Researcher: The binder covers a surface of beta strands and adjoining loops on a DUF306 domain-containing protein from Helicobacter.

The target sequence, possibly a single domain, is: MKKYFWLLGLFMIGCGNAQNVDISGTWYLQTLSNNGRQINVSASESGAFVSFENGKVSGNAGCNQFFASYTSSGNAIQFSKAGMTRMMCANESMAVEDSLIKVLNDGTSQMSASHNELILQKGGVRAVFSR

The starting 81-residue minibinder is: MERRKLNYEEAKEYLKYLYEQYGMKNPLKESDDSYVLVYSDDDDDEPFEVDYDGKTYNLYIKIKGDGYRLSDYDVYVEEIQ

Folding the sequences together gives this model.
């Protein structure tokens, strides 16, 4: 009985399993870090954003446009290989793009979504978006 | 599993379909011959799937120049059975 109180507590915390938040629409990048180091997202030449619709994602990664396919399941999102435009921008814009694409490109990112916050994490990169 | 190299006009047409199936603005349409794109940060020659004329293809895109024009890429196609 005493041991199961902890398990019941965890069980109650896990009761968010009906949280299939619809991530469709456009999300704007708010913060970006790589291995705990903050990247200045306001220094990019273009505002970074992602738009999800019907299994397809596109947007701007700070300099270049990008696209990929996705599937999502609870706390994870799987991306196809990304395609991107190929412009050269200032070093700060390229730094945003180089880090952000790591959570959007070819593989699985950890995902946490609410009605107005989306967090993607992969390989030490953490990106926080709002809508 | 036969990979065919596309000429310039064919490559432009397949890329147009690729961009459109992702809802992305086609950069070739907005510029005559600049901003051709596919990003790949590894060497594994991973293709993009494209639906073209009722069939599905693997589209392989390989850079051979500095990558700012379509002519800086070799594009290959392979029908998926």
């Amino acid at each position: 009985m005493k041991k199961y109180f902890w398990l019941l507590g965890l069980f109650m915390i896990g009761c968010g399993n009906a949280q299939n938040v619809d991530i469709s629409g456009t999300w704007y990048l708010q913060t970006l870090s790589n291995n705990g180091r903050q990247i200045n997202v306001s220094a990019s030449e273009s505002g970074a954003f992602v738009s999800f619709e019907n299994g397809k994602v596109s947007g701007n990664a700070g300099c270049n446009q990008f696209f990929a396919s996705y599937t999502s399941s609870g706390n994870a999102i799987q991306f196809s290989k990304a395609g991107m435009t190929r412009m050269m921008c200032a070093n700060e814009s390229m730094a945003v793009e180089d880090s952000l694409i790591k959570v959007l490109n070819d593989g699985t990112s950890q995902m946490s979504a609410s009605h107005n916050e989306l967090i993607l994490q992969k390989g030490g990169v953490r990106a926080v978006f709002s809508r | 599993m036969e990979r065919r190299k596309l000429n310039y006009e064919e490559a432009k047409e397949y890329l147009k379909y690729l961009y459109e199936q992702y809802g992305m603005k086609n950069p070739l349409k907005e510029s005559d011959d600049s901003y051709v794109l596919v990003y790949s940060d590894d060497d594994d020659d991973e293709p993009f799937e494209v639906d073209y004329d009722g069939k599905t293809y693997n589209l392989y895109i390989k850079i051979k120049g500095d990558g700012y024009r379509l002519s800086d890429y070799d594009v290959y196609v392979e029908e998926i059975q």

Modeller: However plausible, the structures and binding effects here are all computed, not measured. Each round mutates the incumbent, the best binder so far.

Researcher: True or false: Y22G, Y39W, E46R and Y73W together would favor binding.

Modeller: False; they are predicted to disfavor it. Binder Tyr22 originally rests against target Lys56, Phe67 and Ala68, Tyr39 against target Ile101, and Glu46 against target Lys81. Glycine removes a packing ring and arginine brings positive charge toward a lysine, but without a reliable pose the cause is uncertain.

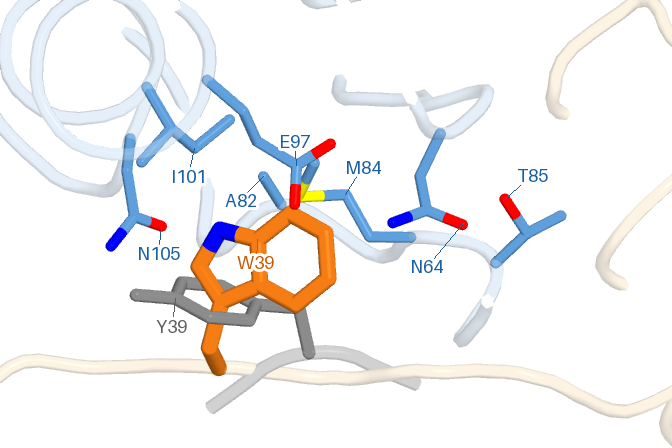
Y39W, overlaid on the earlier pose near target Met84, Ile101 and Asn105, with the old side chain gray, the new orange and target residues blue. Here and below, any dashes link polar atoms that lie close in one sampled model; the text counts only contacts that most of the models share.

Researcher: Weaker or stronger: the binder with L18F, Y22H, L37A and D66Y?

Modeller: Weaker, as modelled, with no dependable placement. Binder Leu18 and Tyr22 both lie against target Phe67 beforehand, so reshaping them may spoil that fit, though the other mutations could contribute.

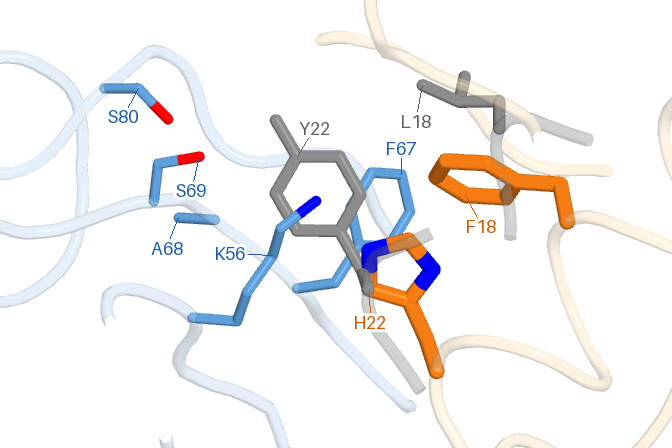
Y22H and L18F beside target Lys56, Phe67 and Ser69.

Researcher: Is the interaction likely to be reinforced by Y19F, Q21K, L37F and V75K?

Modeller: No, it is predicted to be badly undermined, and the pose is unresolved. Binder Tyr19, which contacts target Phe67, loses its hydroxyl, while Lys21 replaces a glutamine grazing target Lys56. Charge repulsion is one possible cause.

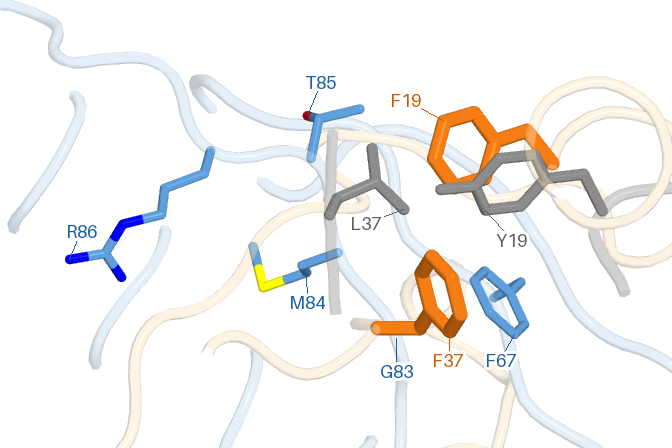
L37F and Y19F, overlaid on the earlier pose near target Phe67, Met84 and Arg86.

Researcher: Classify K25M, D41K, D66L and Y68N together: affinity-enhancing, affinity-reducing or neutral?

Modeller: Strongly affinity-reducing in the prediction. In the incumbent, Asp66 has a backbone hydrogen bond to target Arg86, and Tyr68 leans on target Arg86 and Met88. Asparagine probably covers those long side chains poorly, but no trustworthy pose confirms this.

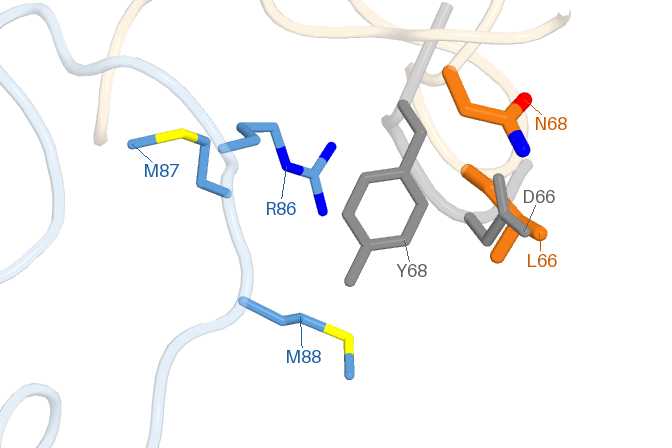
Y68N and D66L with target Arg86, Met87 and Met88.

Researcher: Say whether L37E with Y39V raises binding.

Modeller: It doesn't; predicted binding is about flat. Binder Leu37 only skims the target, whereas Glu37 forms a salt bridge with target Arg86 and pairs its backbone with target Met84. Val39 gives up tyrosine's contact with target Ile101 for packing on target Ala82 and Met84, plus backbone pairing with that alanine. Binder Phe48 also leaves target Lys81, so gains and losses may cancel.

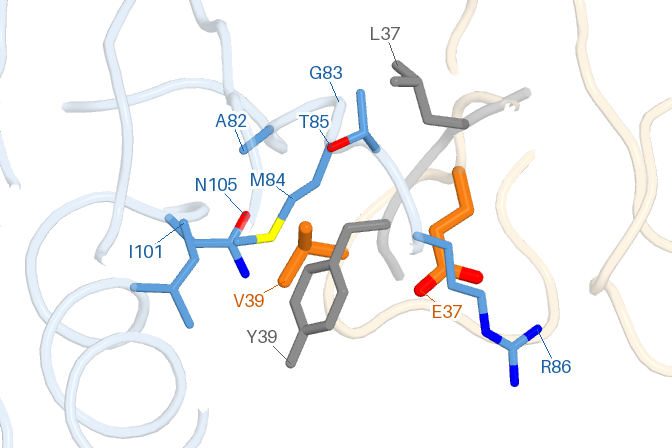
Y39V and L37E along target Ala82, Met84 and Arg86.

Researcher: Does Y22S with D41N weaken the interaction?

Modeller: No, the modelled interaction is essentially unaffected, and the starting design remains the incumbent. Binder Ser22 loses tyrosine's hydrogen bond to target Ser69 but still touches target Phe67 and gains a backbone hydrogen bond to target Ser58, perhaps compensating. Binder position 41 makes no lasting contact either way.

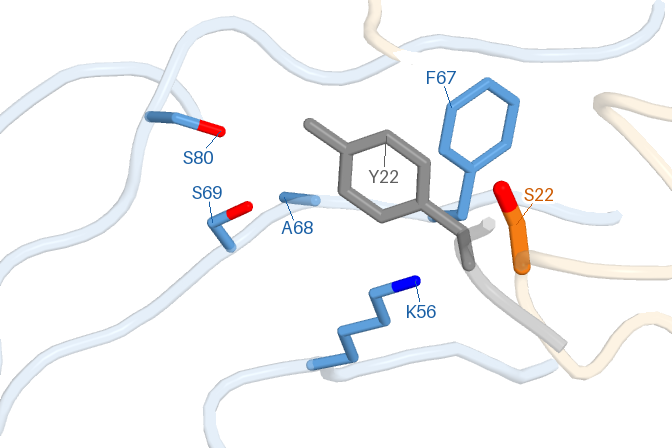
Y22S near target Lys56, Phe67 and Ser69.

Researcher: True or false: Y35G, L37E, Y39V and V75F would favor binding.

Modeller: True, by prediction, and this becomes the incumbent. Binder Glu37 and Val39 again pair with the backbone of target Met84 and Ala82, and Gly35 extends the pairing to target Arg86, which Tyr35 only brushed. Binder Glu37 and Glu46 form salt bridges with target Arg86 and Lys81 respectively, and Val39 reaches target Asn105. Since L37E with Y39V was neutral, Y35G or V75F seems to tip the balance. Phe75 has no stable target contact, so my inference is that glycine lets the strands settle together.

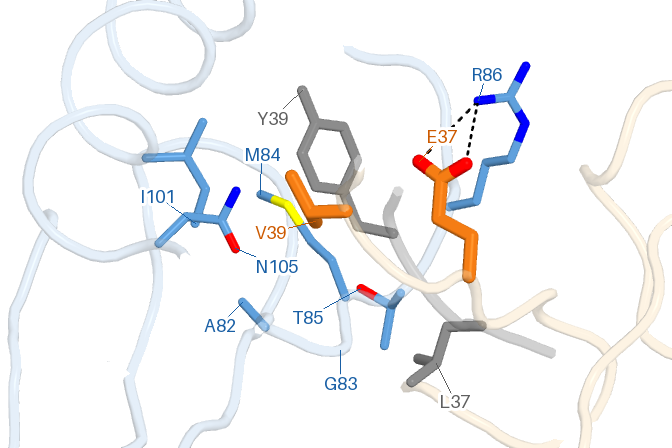
Y39V and L37E with target Ala82, Met84, Arg86 and Asn105.

Researcher: Weaker or stronger with M24R and Y68F?

Modeller: Much weaker, computationally, and without a credible pose. Binder Met24 sits against target Gln65 and Phe67, where a charge may be unwelcome. Tyr68, lying along target Arg86 through Met88, loses its hydroxyl at the same time, so either mutation could be responsible.

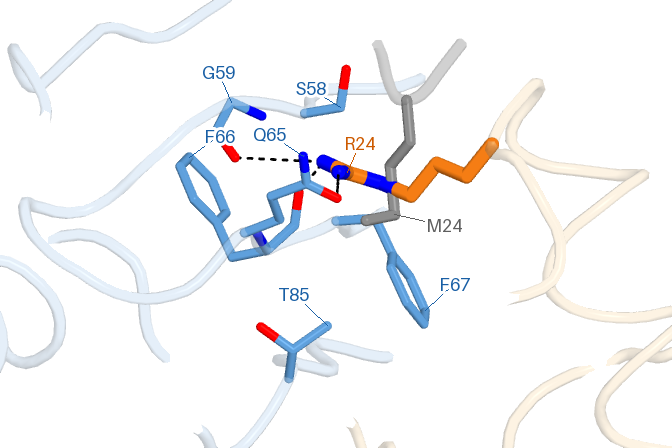
M24R near target Ser58, Gln65 and Phe67.

Researcher: Are S34N and E37F likely to reinforce the interaction?

Modeller: No, they are expected to undermine it. Binder position 34 stays peripheral, while Phe37 loses the salt bridge to target Arg86 and the backbone bond to target Met84. The flanking backbone bonds from binder Gly35 and Val39 also disappear, suggesting that the whole strand loosens.

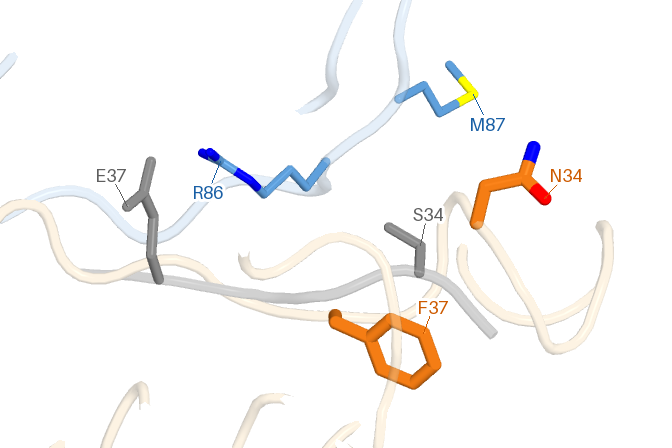
E37F and S34N near target Arg86 and Met87, with the old binder overlaid on the new pose.

Researcher: How would you classify the affinity effect of E37L with V39H?

Modeller: Affinity-reducing, as computed. Binder Leu37 contacts target Phe67 and Met84, and His39 meets target Lys81, but both lose their backbone pairing. Binder Tyr19 and Tyr22 shed contacts too. New salt bridges from binder Asp42 and Asp43 apparently cannot make up for this.

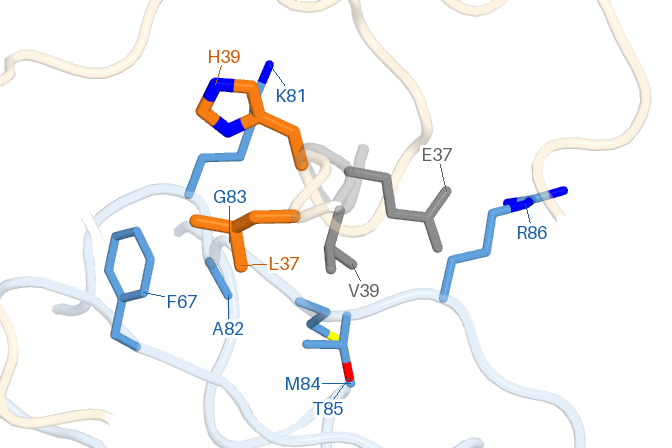
V39H and E37L beside target Phe67, Lys81, Met84 and Arg86.

Researcher: Say whether Y19W, Q21E, P27L and V38N raise binding.

Modeller: They don't; predicted binding falls sharply. Tryptophan may crowd target Phe67, where binder Tyr19 rests, and asparagine replaces the nonpolar Val38 against target Lys81. The variant cannot be placed reliably, so these explanations are tentative.

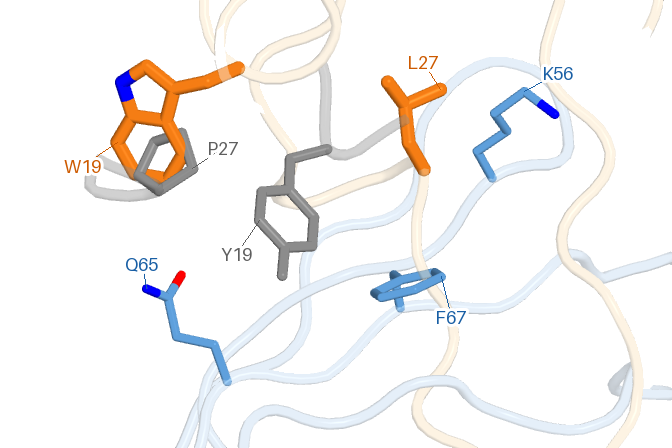
Y19W and P27L, overlaid on the earlier pose near target Lys56, Gln65 and Phe67.

Researcher: Does E37L with E46V weaken the interaction?

Modeller: Yes, the modelled interaction weakens. Binder Leu37 lies against target Phe67, Gly83 and Met84, and Val46 still touches target Lys81, but the glutamates' salt bridges vanish, along with backbone pairing at binder positions 35 and 37. Nonpolar contact seems a poor substitute along this positively charged stretch.

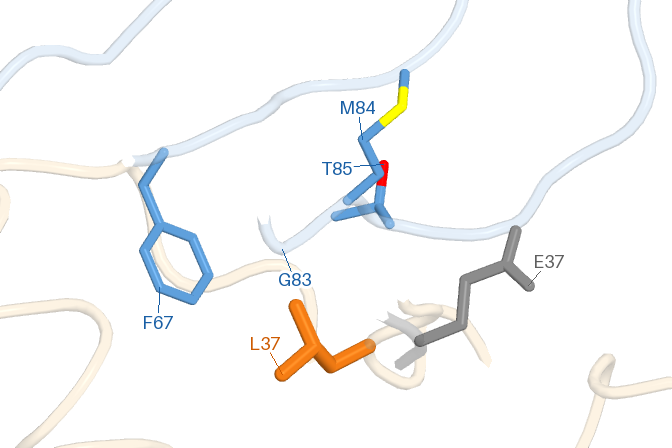
E37L near target Phe67, Gly83 and Met84, with the old binder overlaid on the new pose.

Researcher: True or false: G23N with K29E would favor binding.

Modeller: True, according to the prediction, and both carry forward. Binder Asn23 grazes target Glu53 where glycine grazed target Ser58, and position 29 has no persistent contact. Binder Val36 gains packing against target Phe67, while Gly35 loses its backbone bond to target Arg86. These shifts don't clearly explain the gain.

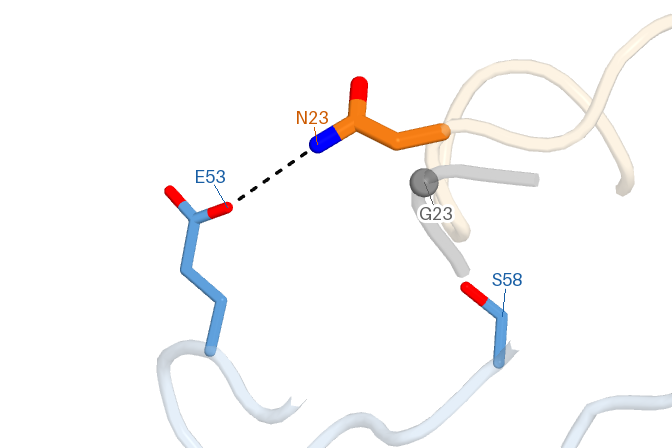
G23N with target Glu53 and Ser58.

Researcher: Weaker or stronger: L18V, Y22L, F48I and G67M?

Modeller: Far weaker, as predicted. Binder Leu18, Tyr22 and Phe48 surround target Phe67, and all shrink. Val18 loses steady contact, while Leu22 and Ile48 keep only that ring. Binder Met67 gains contact with target Arg86, but binder Asp66 loses its bond there. A thinner hydrophobic cluster plausibly contributes to the drop.

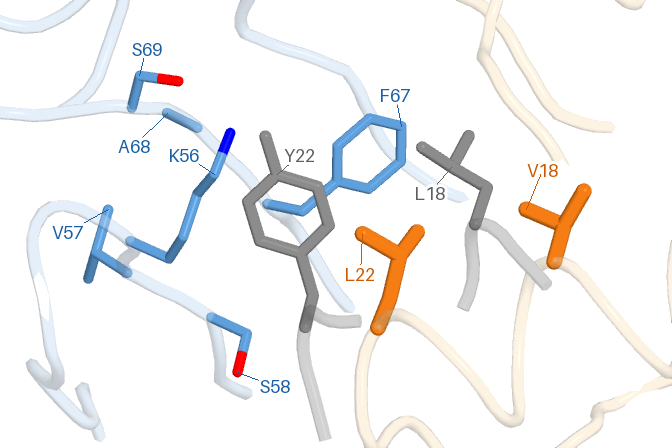
Y22L and L18V near target Lys56, Phe67 and Ser69.

Researcher: Is the interaction likely to be reinforced by S31N and S34A?

Modeller: Yes, it is predicted to be reinforced, and both join the incumbent. Neither binder loop position touches the target consistently, before or after, so the contacts offer no explanation. An effect on loop shape is conceivable.

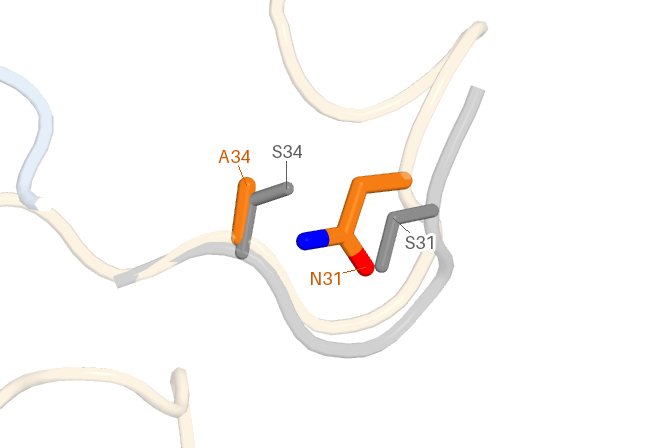
S34A and S31N, with no target residue near enough to draw.

Researcher: Classify the variant with V36L, E37Q, S40D and F48S.

Modeller: Markedly affinity-reducing, by computation. Binder Gln37 keeps the backbone pairing but trades the salt bridge to target Arg86 for a hydrogen bond. Ser48 gives up phenylalanine's packing across target Phe67, Ala82 and Gly83. Leu36 adds contact with target Met84, and Asp40 bonds to target Asn105, but losing the ring and the salt bridge probably outweighs these.

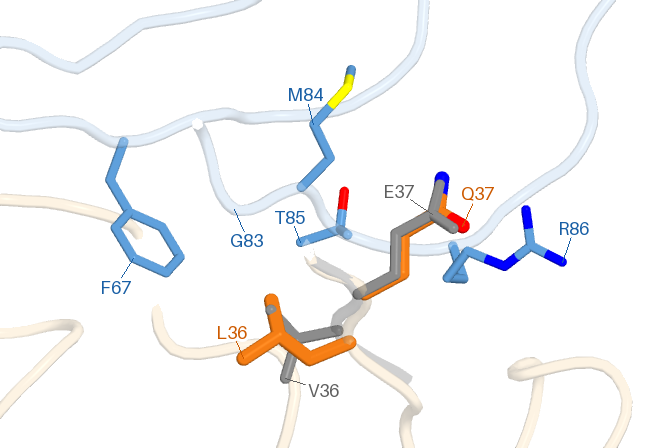
E37Q and V36L beside target Phe67, Met84 and Arg86.

Researcher: Say whether Y22W with G35S raises binding.

Modeller: It doesn't; expected binding drops steeply. Binder Trp22 keeps tyrosine's packing partners but loses the hydrogen bond to target Ser69, and Ser35 lacks even glycine's glancing contacts. Binder Tyr19 also leaves target Phe67, and Val39 stops packing against target Ala82.

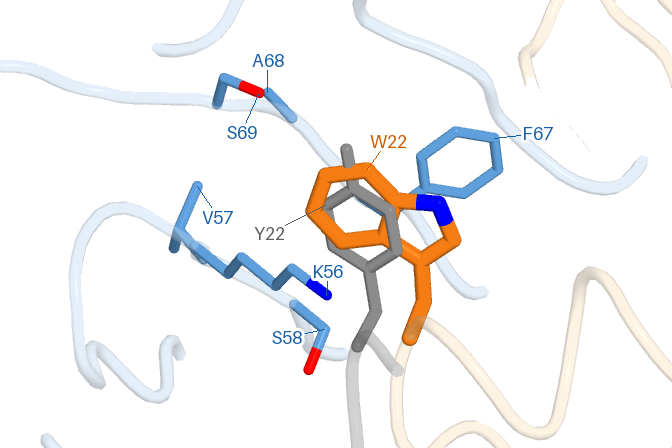
Y22W among target Lys56, Phe67, Ala68 and Ser69.

Researcher: Does Y22W with D44N weaken the interaction?

Modeller: Yes, greatly, in the prediction. Binder Asn44 touches target Lys81 without aspartate's salt bridge. Trp22 bonds to the backbone of target Ala68 instead of to Ser69, and binder Tyr19 again leaves target Phe67. That recurrence suggests the larger ring disrupts neighbouring packing, although Y22W never appears alone.

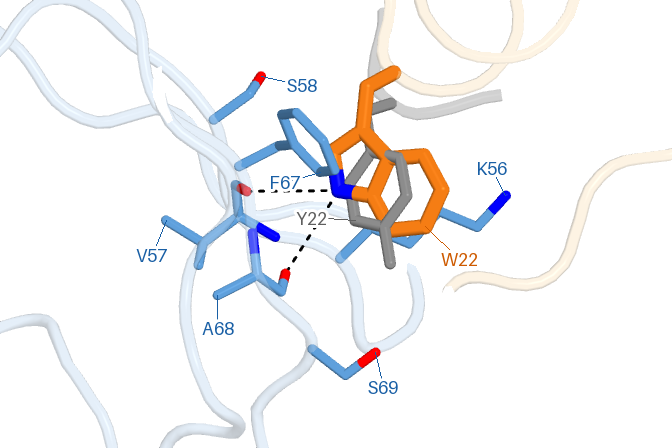
Y22W with target Ser58, Phe67, Ala68 and Ser69.

Researcher: Which design is best overall?

Modeller: The one carrying G23N, K29E, S31N, S34A, Y35G, L37E, Y39V and V75F. It is predicted to bind far better than the start, with a confidently modelled interface.

Its sequence is: MERRKLNYEEAKEYLKYLYEQYNMKNPLEENDDAGVEVVSDDDDDEPFEVDYDGKTYNLYIKIKGDGYRLSDYDFYVEEIQ

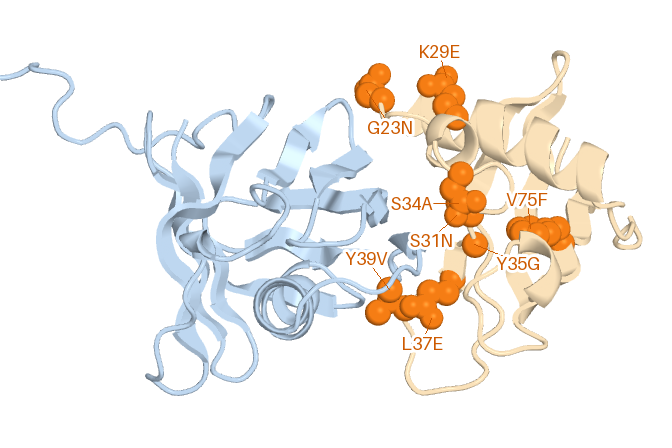
The whole final complex, with the target pale blue, the binder pale orange and side chains that differ from the start as orange spheres.

Researcher: What does this target want from a binder?

Modeller: The predictions favor hydrophobic and aromatic side chains around target Phe67, supplied by binder Leu18, Tyr19, Tyr22, Met24, Val36 and Phe48. Tyrosine suits position 22, though serine appears tolerated in the starting design.

They also favor backbone pairing with target Ala82 and Met84, through a compact valine at binder position 39 and glutamate at 37, with glycine at 35. Acidic side chains complement the target's basic ones: binder Glu37 meets target Arg86, and binder Asp44 or Glu46 meets target Lys81. Binder Tyr68 covers target Arg86 through Met88.

The predictions argue against removing the charge at binder position 37, putting tryptophan at 22, shrinking Phe48 or adding charge at 24. Each warning comes from combined mutations, so it is an inference. Extra contacts alone are no guarantee of better predicted binding, especially when the hydrophobic cluster or the strand pairing is disturbed.